# Swapping CDR3 residues in a nanobody against a PepSY domain protein

The target is a PepSY domain-containing protein from Sphingomonas.

Target sequence: MNFDRAGWAAERGNYDGESRRGGMVAQLDDAGITVGAARETVRSLLGEPDSTGPAADIYFLGRSATGPSFETYRIDYDSAGKVRAARVQRS

Starting nanobody, numbered sequentially along the chain: QVQLVESGGGSVQAGGSLRLSCAASGSIFSIYTMAWFRQAPGKGREGVAVIGSGTYYADAVKGRFTISQDNAKNTLYLQMNSLKPEDTAMYYCAAGQIRPPGPILLHSEFYHYWGQGTQVTVSS

Backbone model:
């Protein structure tokens, strides 16, 4: 497993600059963040989301090195609480 | 479940005032960050004002708009003074359980509940 869970967790609360999380997104599929995965599995791997709703969790991925934009990782869940989609969103 | 319904929109001349209300179903203000967003035709939704552990305003409205809430009535307010034609937009009430503090809360991607909007039109 190549996902650095501790490195992901260490970026918790880093809302003001670049974050290591952006570079880790490519490993999330292999770590188990895939369509059909349980919400509980996502929460176990990634920890508490930066925003949460009834059918989505959102993790902050960091700001651009040169501008005000940022990225988030959004995970949508179906009515059974299983991952339906996971994607990077740019502000 | 959370439902949000905006009211109080309308047409007013520049320099005028309006007060928007957002009625929320259920007791949500103790755990939710609440916000007003606006969207002009052909533009994205932009944050206007946020209330949670503190208040935050977009630069374009500071000193003119005031966000407030009445927890007993489950109602969020936006007092809009000194209105300008540039304030013309559909105004939306939004809510979310959001960890980031500060100006990042003006970004729509963190909000999970939205009202249908109320139109504000400011004529010169």
């Amino acid at each position: 497993m190549n996902f650095d869970r501790a490195g992901w967790a260490a970026e918790r609360g880093n809302y003001d600059g670049e974050s290591r999380r952006g570079g880790m997104v490519a490993q999330l599929d292999d770590a188990g963040i895939t369509v059909g995965a349980a919400r509980e599995t996502v929460r176990s791997l990634l920890g508490e989301p930066d925003s949460t709703g009834p059918a989505a969790d959102i993790y902050f991925l960091g700001r651009s090195a040169t501008g005000p934009s940022f990225e988030t990782y959004r995970i949508d869940y179906d009515s059974a609480g299983k991952v339906r989609a996971a994607r990077v969103q740019r502000s | 479940q959370v439902q949000l319904v905006e009211s109080g929109g309308g047409s007013v001349q520049a320099g005028g005032s309006l007060r928007l209300s957002c009625a929320a179903s259920g007791s949500i203000f103790s755990i939710y960050t609440m916000a007003w967003f606006r969207q002009a035709p052909g533009k994205g939704r932009e944050g206007v004002a946020v209330i949670g552990s503190g208040t935050y305003y977009a630069d374009a409205v500071k000193g003119r708009f005031t966000i407030s809430q009445d927890n007993a009535k489950n109602t969020l307010y936006l007092q809009m003074n000194s209105l300008k034609p540039e304030d013309t937009a559909m105004y939306y009430c939004a809510a979310g359980q959001i960890r980031p503090p500060g100006p990042i809360l003006l970004h729509s991607e963190f909000y999970h509940y939205w009202g249908q909007g109320t139109q504000v039109t400011v004529s010169s």

Every structure and binding outcome described here is predicted by computation rather than measured.

## P101W

The starting nanobody is the first template, the design to beat. Its Pro101, in the CDR3 loop, rests against Tyr15 in a target loop. Swapping it for tryptophan is predicted to be deleterious. Trp101 finds no stable partner, and the binder's Ile104 loses contact with target Phe70. The bulky ring probably fits poorly where proline helps shape the loop.

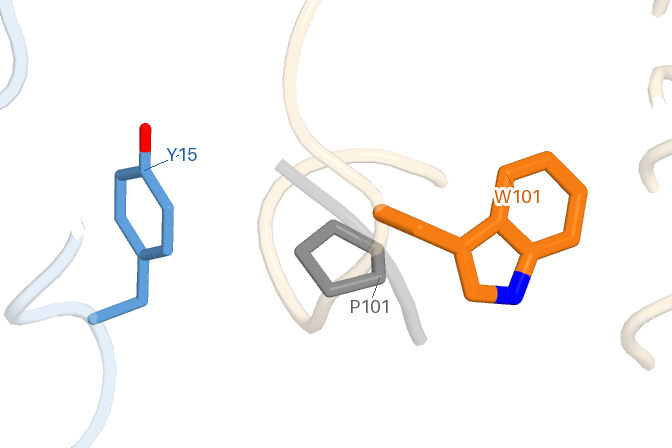
P101W beside target Tyr15, with the old side chain in gray, the new one in orange and target residues in blue. Each close-up shows one of several predicted models, with close polar atoms joined by dashes; the discussion ignores those that don't recur across predictions.

## Y113R

The binder's Tyr113 lies against Pro54 in a target loop. With arginine in its place, the variant ranks far lower than the template and cannot be placed reliably on the target. Aromatic rings stack well on proline, and a flexible, charged chain is probably a poor substitute.

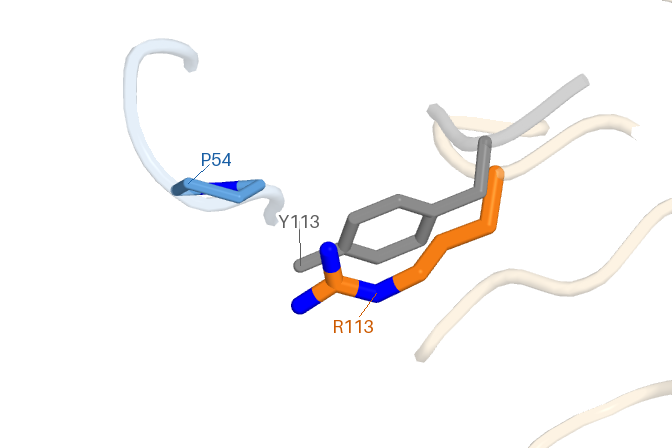
Y113R next to target Pro54.

## F110Y

Phe110 of the binder nestles among the target's strand residues Ser51, Ile58, Phe70 and Thr72, and its backbone hydrogen-bonds to Ser51. This swap adds a hydroxyl to the ring. Predicted binding is greatly reduced, and no dependable binding mode emerges. The site may lack room or a polar partner for the hydroxyl.

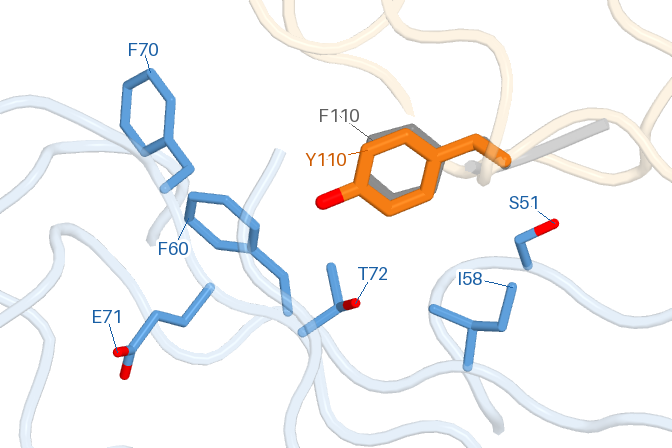
F110Y among target Ser51, Ile58, Phe60, Phe70 and Thr72.

## R99Y

The binder's Arg99 forms a salt bridge with target Glu48, leans on Asp50 and shares a backbone hydrogen bond with it, while lying near the like-charged Arg12. Tyrosine here comes out far behind in the prediction. The arrangement of the complex becomes uncertain, perhaps because a rigid, neutral ring suits this acidic stretch less well than arginine.

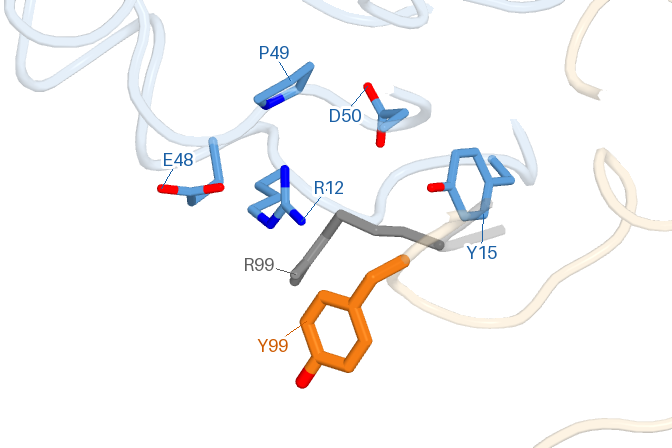
R99Y with target Arg12, Glu48 and Asp50.

## F110D

Aspartate now replaces the binder's Phe110, whose ring touches target Ser51, Ile58, Phe70 and Thr72. The variant scores far below the template, with no trustworthy placement. Removing the ring and pressing a charge against a largely nonpolar patch are both likely to be costly.

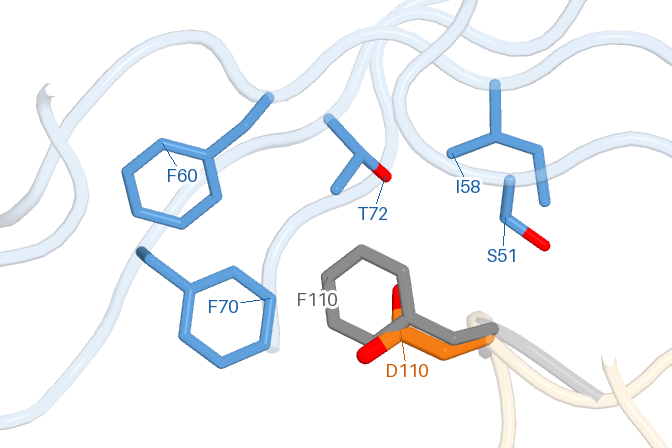
F110D laid onto the template's pose, near target Ser51, Ile58, Phe70 and Thr72.

## I104V

Ile104 of the binder sits against the target's aromatic strand residues Phe60 and Phe70. Valine, one carbon smaller, ranks lower. It still touches both rings, but probably fills the space beside them less completely.

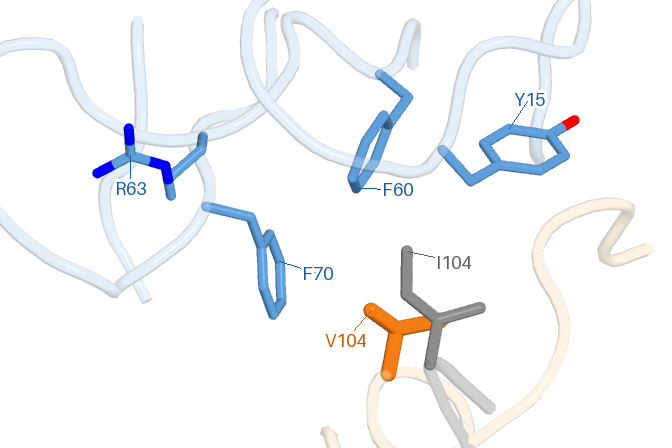
I104V with target Tyr15, Phe60, Arg63 and Phe70.

## Q97I

The binder's Gln97 lies along Thr52 in a target strand, and their backbones share a hydrogen bond. A swap to isoleucine is predicted to be strongly deleterious, leaving the binding mode unresolved. Isoleucine could make the same backbone bond in principle, so its branched shape or missing amide may be responsible.

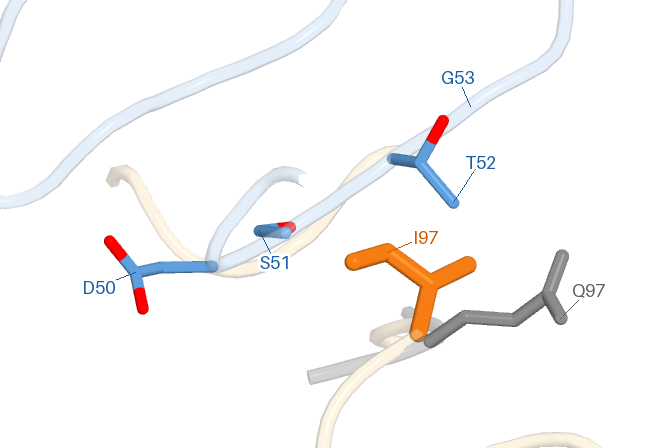
Q97I overlaid on the template's pose, beside target Asp50, Ser51, Thr52 and Gly53.

## I104L

Leucine keeps the size of the binder's Ile104, which contacts target Phe60 and Phe70, but branches farther from the backbone. Predicted binding is improved. Leu104 retains both partners and also reaches target Tyr15. Together with the valine result, this suggests that the aromatic cluster rewards nonpolar bulk toward the side chain's tip. This variant becomes the template.

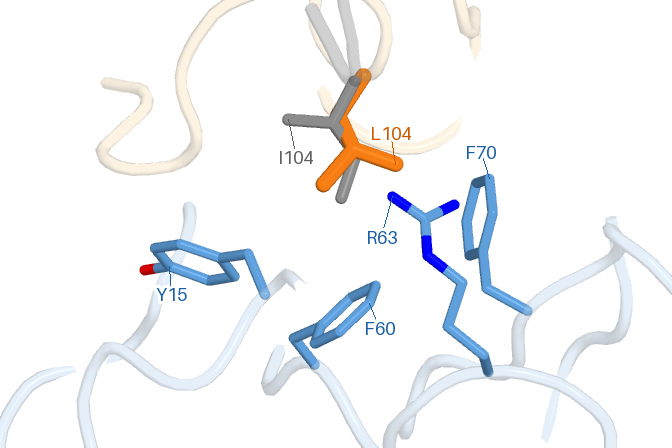
I104L among target Tyr15, Phe60, Arg63 and Phe70.

## R99T

In this template, Arg99 still has its salt bridge to target Glu48 and its contact and backbone bond with Asp50. The threonine variant ranks far lower. No convincing complex is predicted, possibly because the short, neutral side chain lacks arginine's reach and charge.

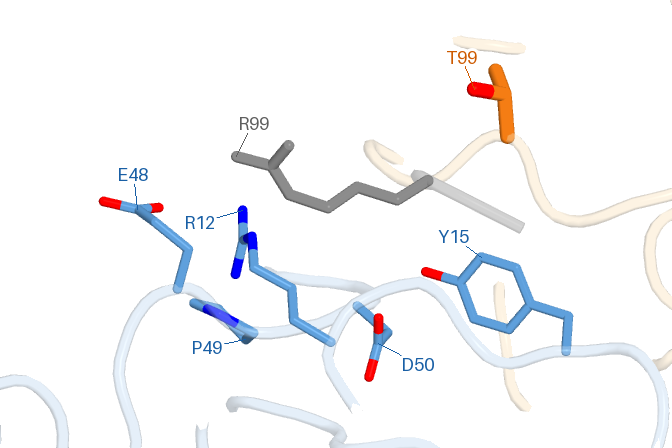
R99T laid onto the template's pose, with target Arg12, Glu48 and Asp50.

## E109Q

The binder's Glu109 touches target Phe70 and Ser91. Glutamine, similar in shape but uncharged, comes out ahead in the prediction. Gln109 stays on Phe70, leaves Ser91 and gains a hydrogen bond to Thr72 in a target strand. An amide can donate as well as accept hydrogen bonds, and is probably easier to accommodate beside an aromatic ring. The template now carries I104L and E109Q.

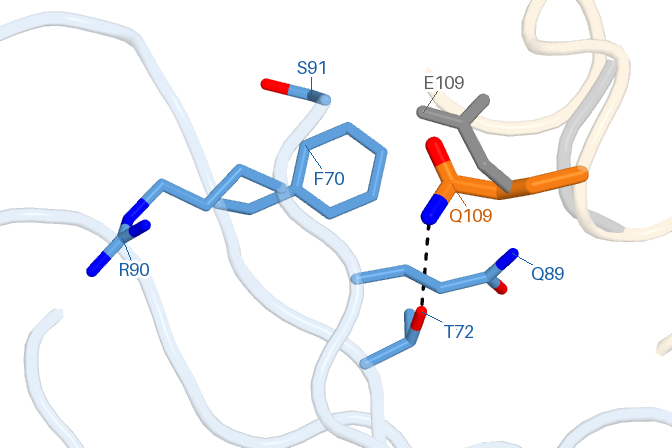
E109Q near target Phe70, Thr72 and Ser91.

## P100D

Pro100 of the binder rests on target Tyr15 and Asp50. With aspartate here, predicted binding is sharply reduced. Asp100 makes no lasting contact, plausibly because target Asp50 repels it. Elsewhere, the binder's Arg99 meets target Arg12, and its Gln109 touches Ser91 and hydrogen-bonds to the Arg90 backbone, but these gains do not compensate.

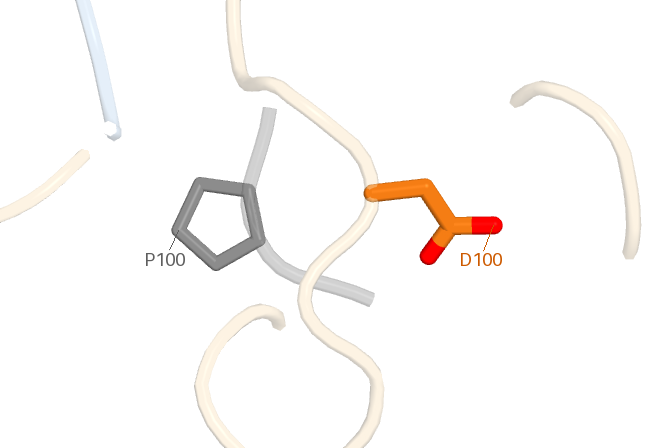
P100D with the old binder laid onto the new pose, where no target residue is close enough to be drawn.

## Y113L

Leucine replaces the binder's Tyr113, the ring that lies on target Pro54. This variant scores far below the template, and its position on the target is uncertain. Since arginine also fares badly, the site seems to need something tyrosine offers, most likely its flat aromatic face.

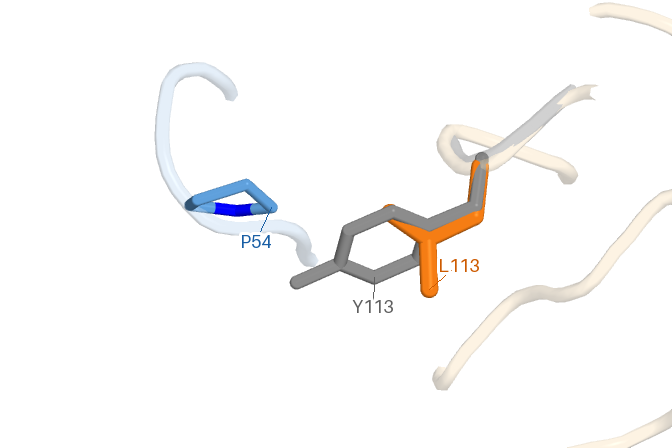
Y113L overlaid on the template's pose, beside target Pro54.

## R99G

The template's Arg99 now shows no salt bridge, though it still leans on target Asp50 and pairs with its backbone. Removing the side chain with glycine is predicted to be strongly deleterious. Gly99 keeps the backbone hydrogen bond, so that bond alone is insufficient. Across the tyrosine, threonine and glycine swaps, a plausible reading is that arginine supports the loop's shape or offers a general attraction to this acidic stretch.

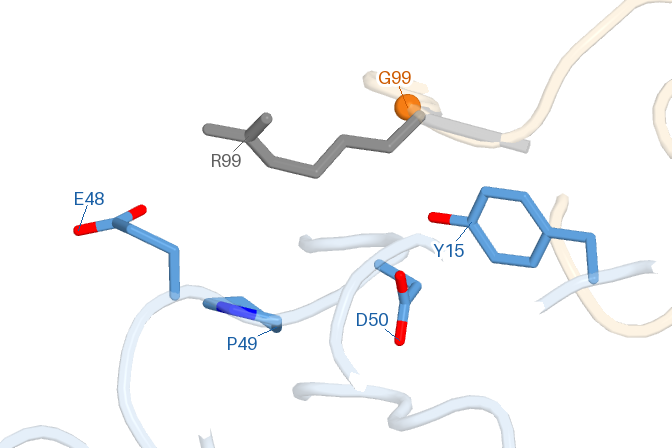
R99G with target Tyr15, Glu48, Pro49 and Asp50.

## F110Y revisited

Tyrosine is tried in the current template, where Phe110 still sits among target Ser51, Ile58, Phe70 and Thr72. The variant comes out far behind in the prediction, again without a reliable binding mode. The swaps at binder positions 104 and 109 apparently do not make the hydroxyl acceptable.

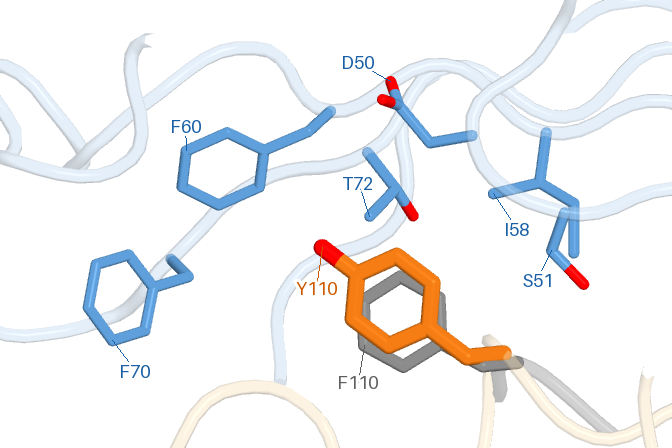
F110Y surrounded by target Ser51, Ile58, Phe60, Phe70 and Thr72.

## P100L

Leucine takes the place of the binder's Pro100, which touches target Tyr15 and Asp50. The variant ranks higher, and Leu100 keeps both partners. Nearby, the binder's Ile98 now meets target Ser51, while its Arg99 stops leaning on Asp50 and gains a hydrogen bond from its backbone to Tyr15. Unlike aspartate, leucine may let the backbone adjust while preserving a nonpolar contact. P100L joins I104L and E109Q in the template.

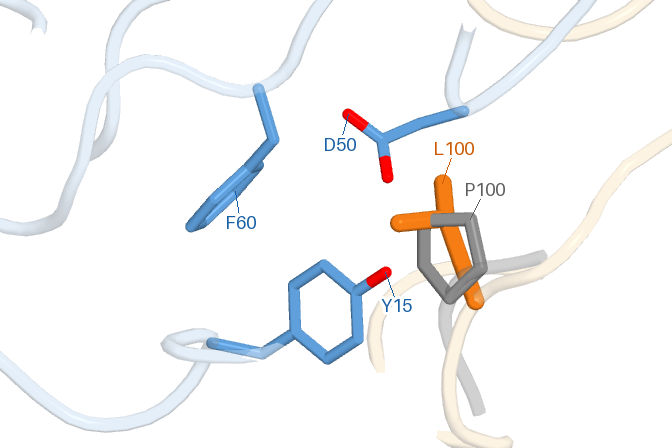
P100L with target Tyr15, Asp50 and Phe60.

## H112A

The binder's His112 hydrogen-bonds to target Ser51 and fits against Thr52, Gly53, Ala56 and Ile58. When it is trimmed to alanine, predicted binding is greatly reduced and the complex is poorly defined. A methyl group cannot supply the ring's hydrogen bond and probably leaves a gap against these strands.

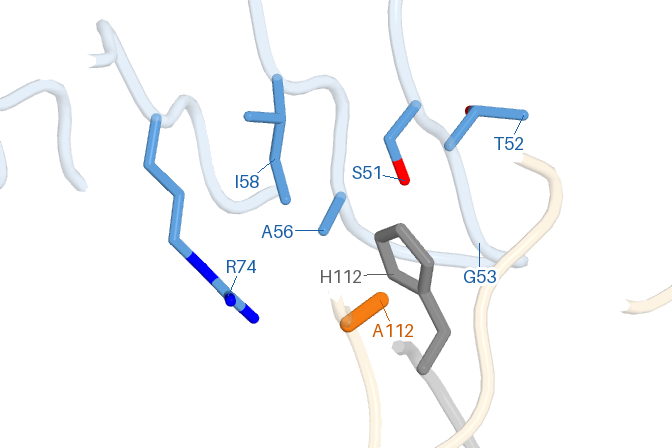
H112A near target Ser51, Thr52, Gly53, Ala56 and Ile58.

## H107M

His107 of the binder touches target Phe70. Methionine at this position scores far below the template. Met107 still meets Phe70, but its neighbors rearrange. The binder's Gln109 gives up target Phe70 and Thr72 for Ser91 and the Arg90 backbone, its Ile98 leaves Ser51, and its Phe110 picks up Phe60. Histidine may therefore help hold the surrounding loop in position.

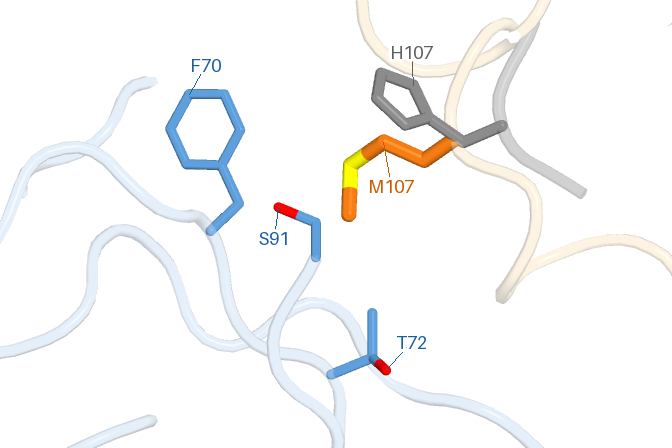
H107M with target Phe70, Thr72 and Ser91.

## F110L

Leucine offers a smaller nonpolar side chain in place of the binder's Phe110, which contacts target Ser51, Ile58, Phe70 and Thr72. The swap is predicted to be deleterious. Leu110 keeps the backbone bond to Ser51 but loses the ring's packing. The binder's Leu100 gains target Phe60 and its Gln109 touches and hydrogen-bonds to Ser91, while its Arg99 loses the bond to Tyr15. The setback is milder than with tyrosine or aspartate, suggesting that this site tolerates lost bulk better than added polarity.

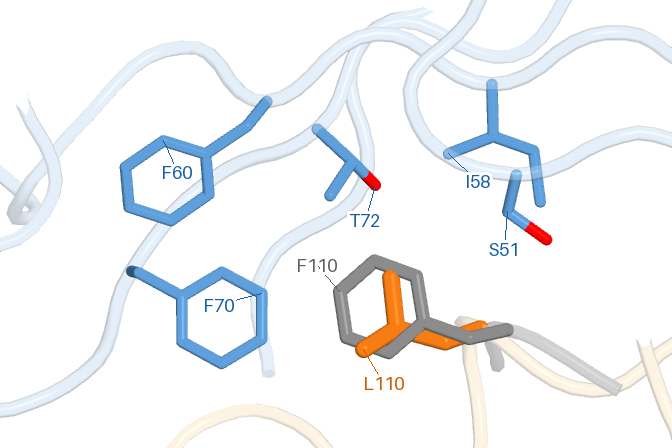
F110L among target Ser51, Ile58, Phe60, Phe70 and Thr72.

## The final design and what the target wants

The best design carries P100L, I104L and E109Q. It ranks far higher than the starting nanobody, and its interface is predicted with confidence.

Final sequence: QVQLVESGGGSVQAGGSLRLSCAASGSIFSIYTMAWFRQAPGKGREGVAVIGSGTYYADAVKGRFTISQDNAKNTLYLQMNSLKPEDTAMYYCAAGQIRLPGPLLLHSQFYHYWGQGTQVTVSS

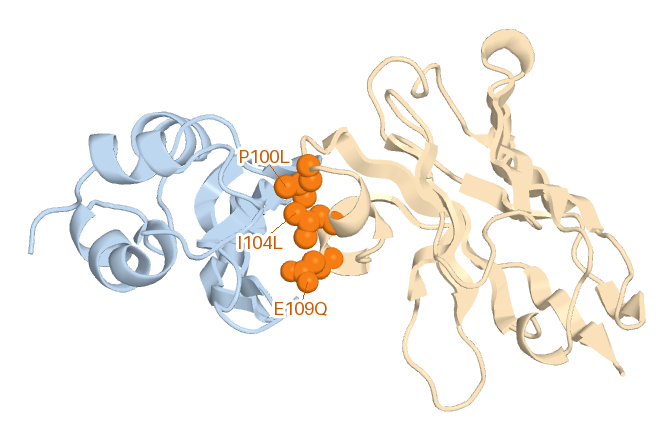
The whole final complex, with the target in pale blue, the binder in pale orange and the side chains that differ from the start as orange spheres.

CDR3 carries the modelled interface. Against the target's nonpolar surface of Tyr15, Ile58, Phe60 and Phe70, the predictions favor phenylalanine at binder position 110, leucine at 100 and 104, and proline at 101. Beside target Phe70 and Thr72, they favor histidine at 107 and a neutral, hydrogen-bonding glutamine at 109.

Along the target's stretch from Asp50 to Pro54, the predictions favor keeping the binder's Gln97 and Arg99, whose side chains seem to matter even though their hydrogen bonds come from the backbone. They also favor a hydrogen-bonding histidine ring at binder position 112 and an aromatic tyrosine at 113.

The binder swaps they disfavor add polarity at 110, negative charge at 100 or a bulky ring at 101, shorten the side chain at 99 or 104, or remove the rings at 107, 110, 112 and 113. The predicted gains come from modest changes in shape or charge that preserve the main contacts and add a nearby one.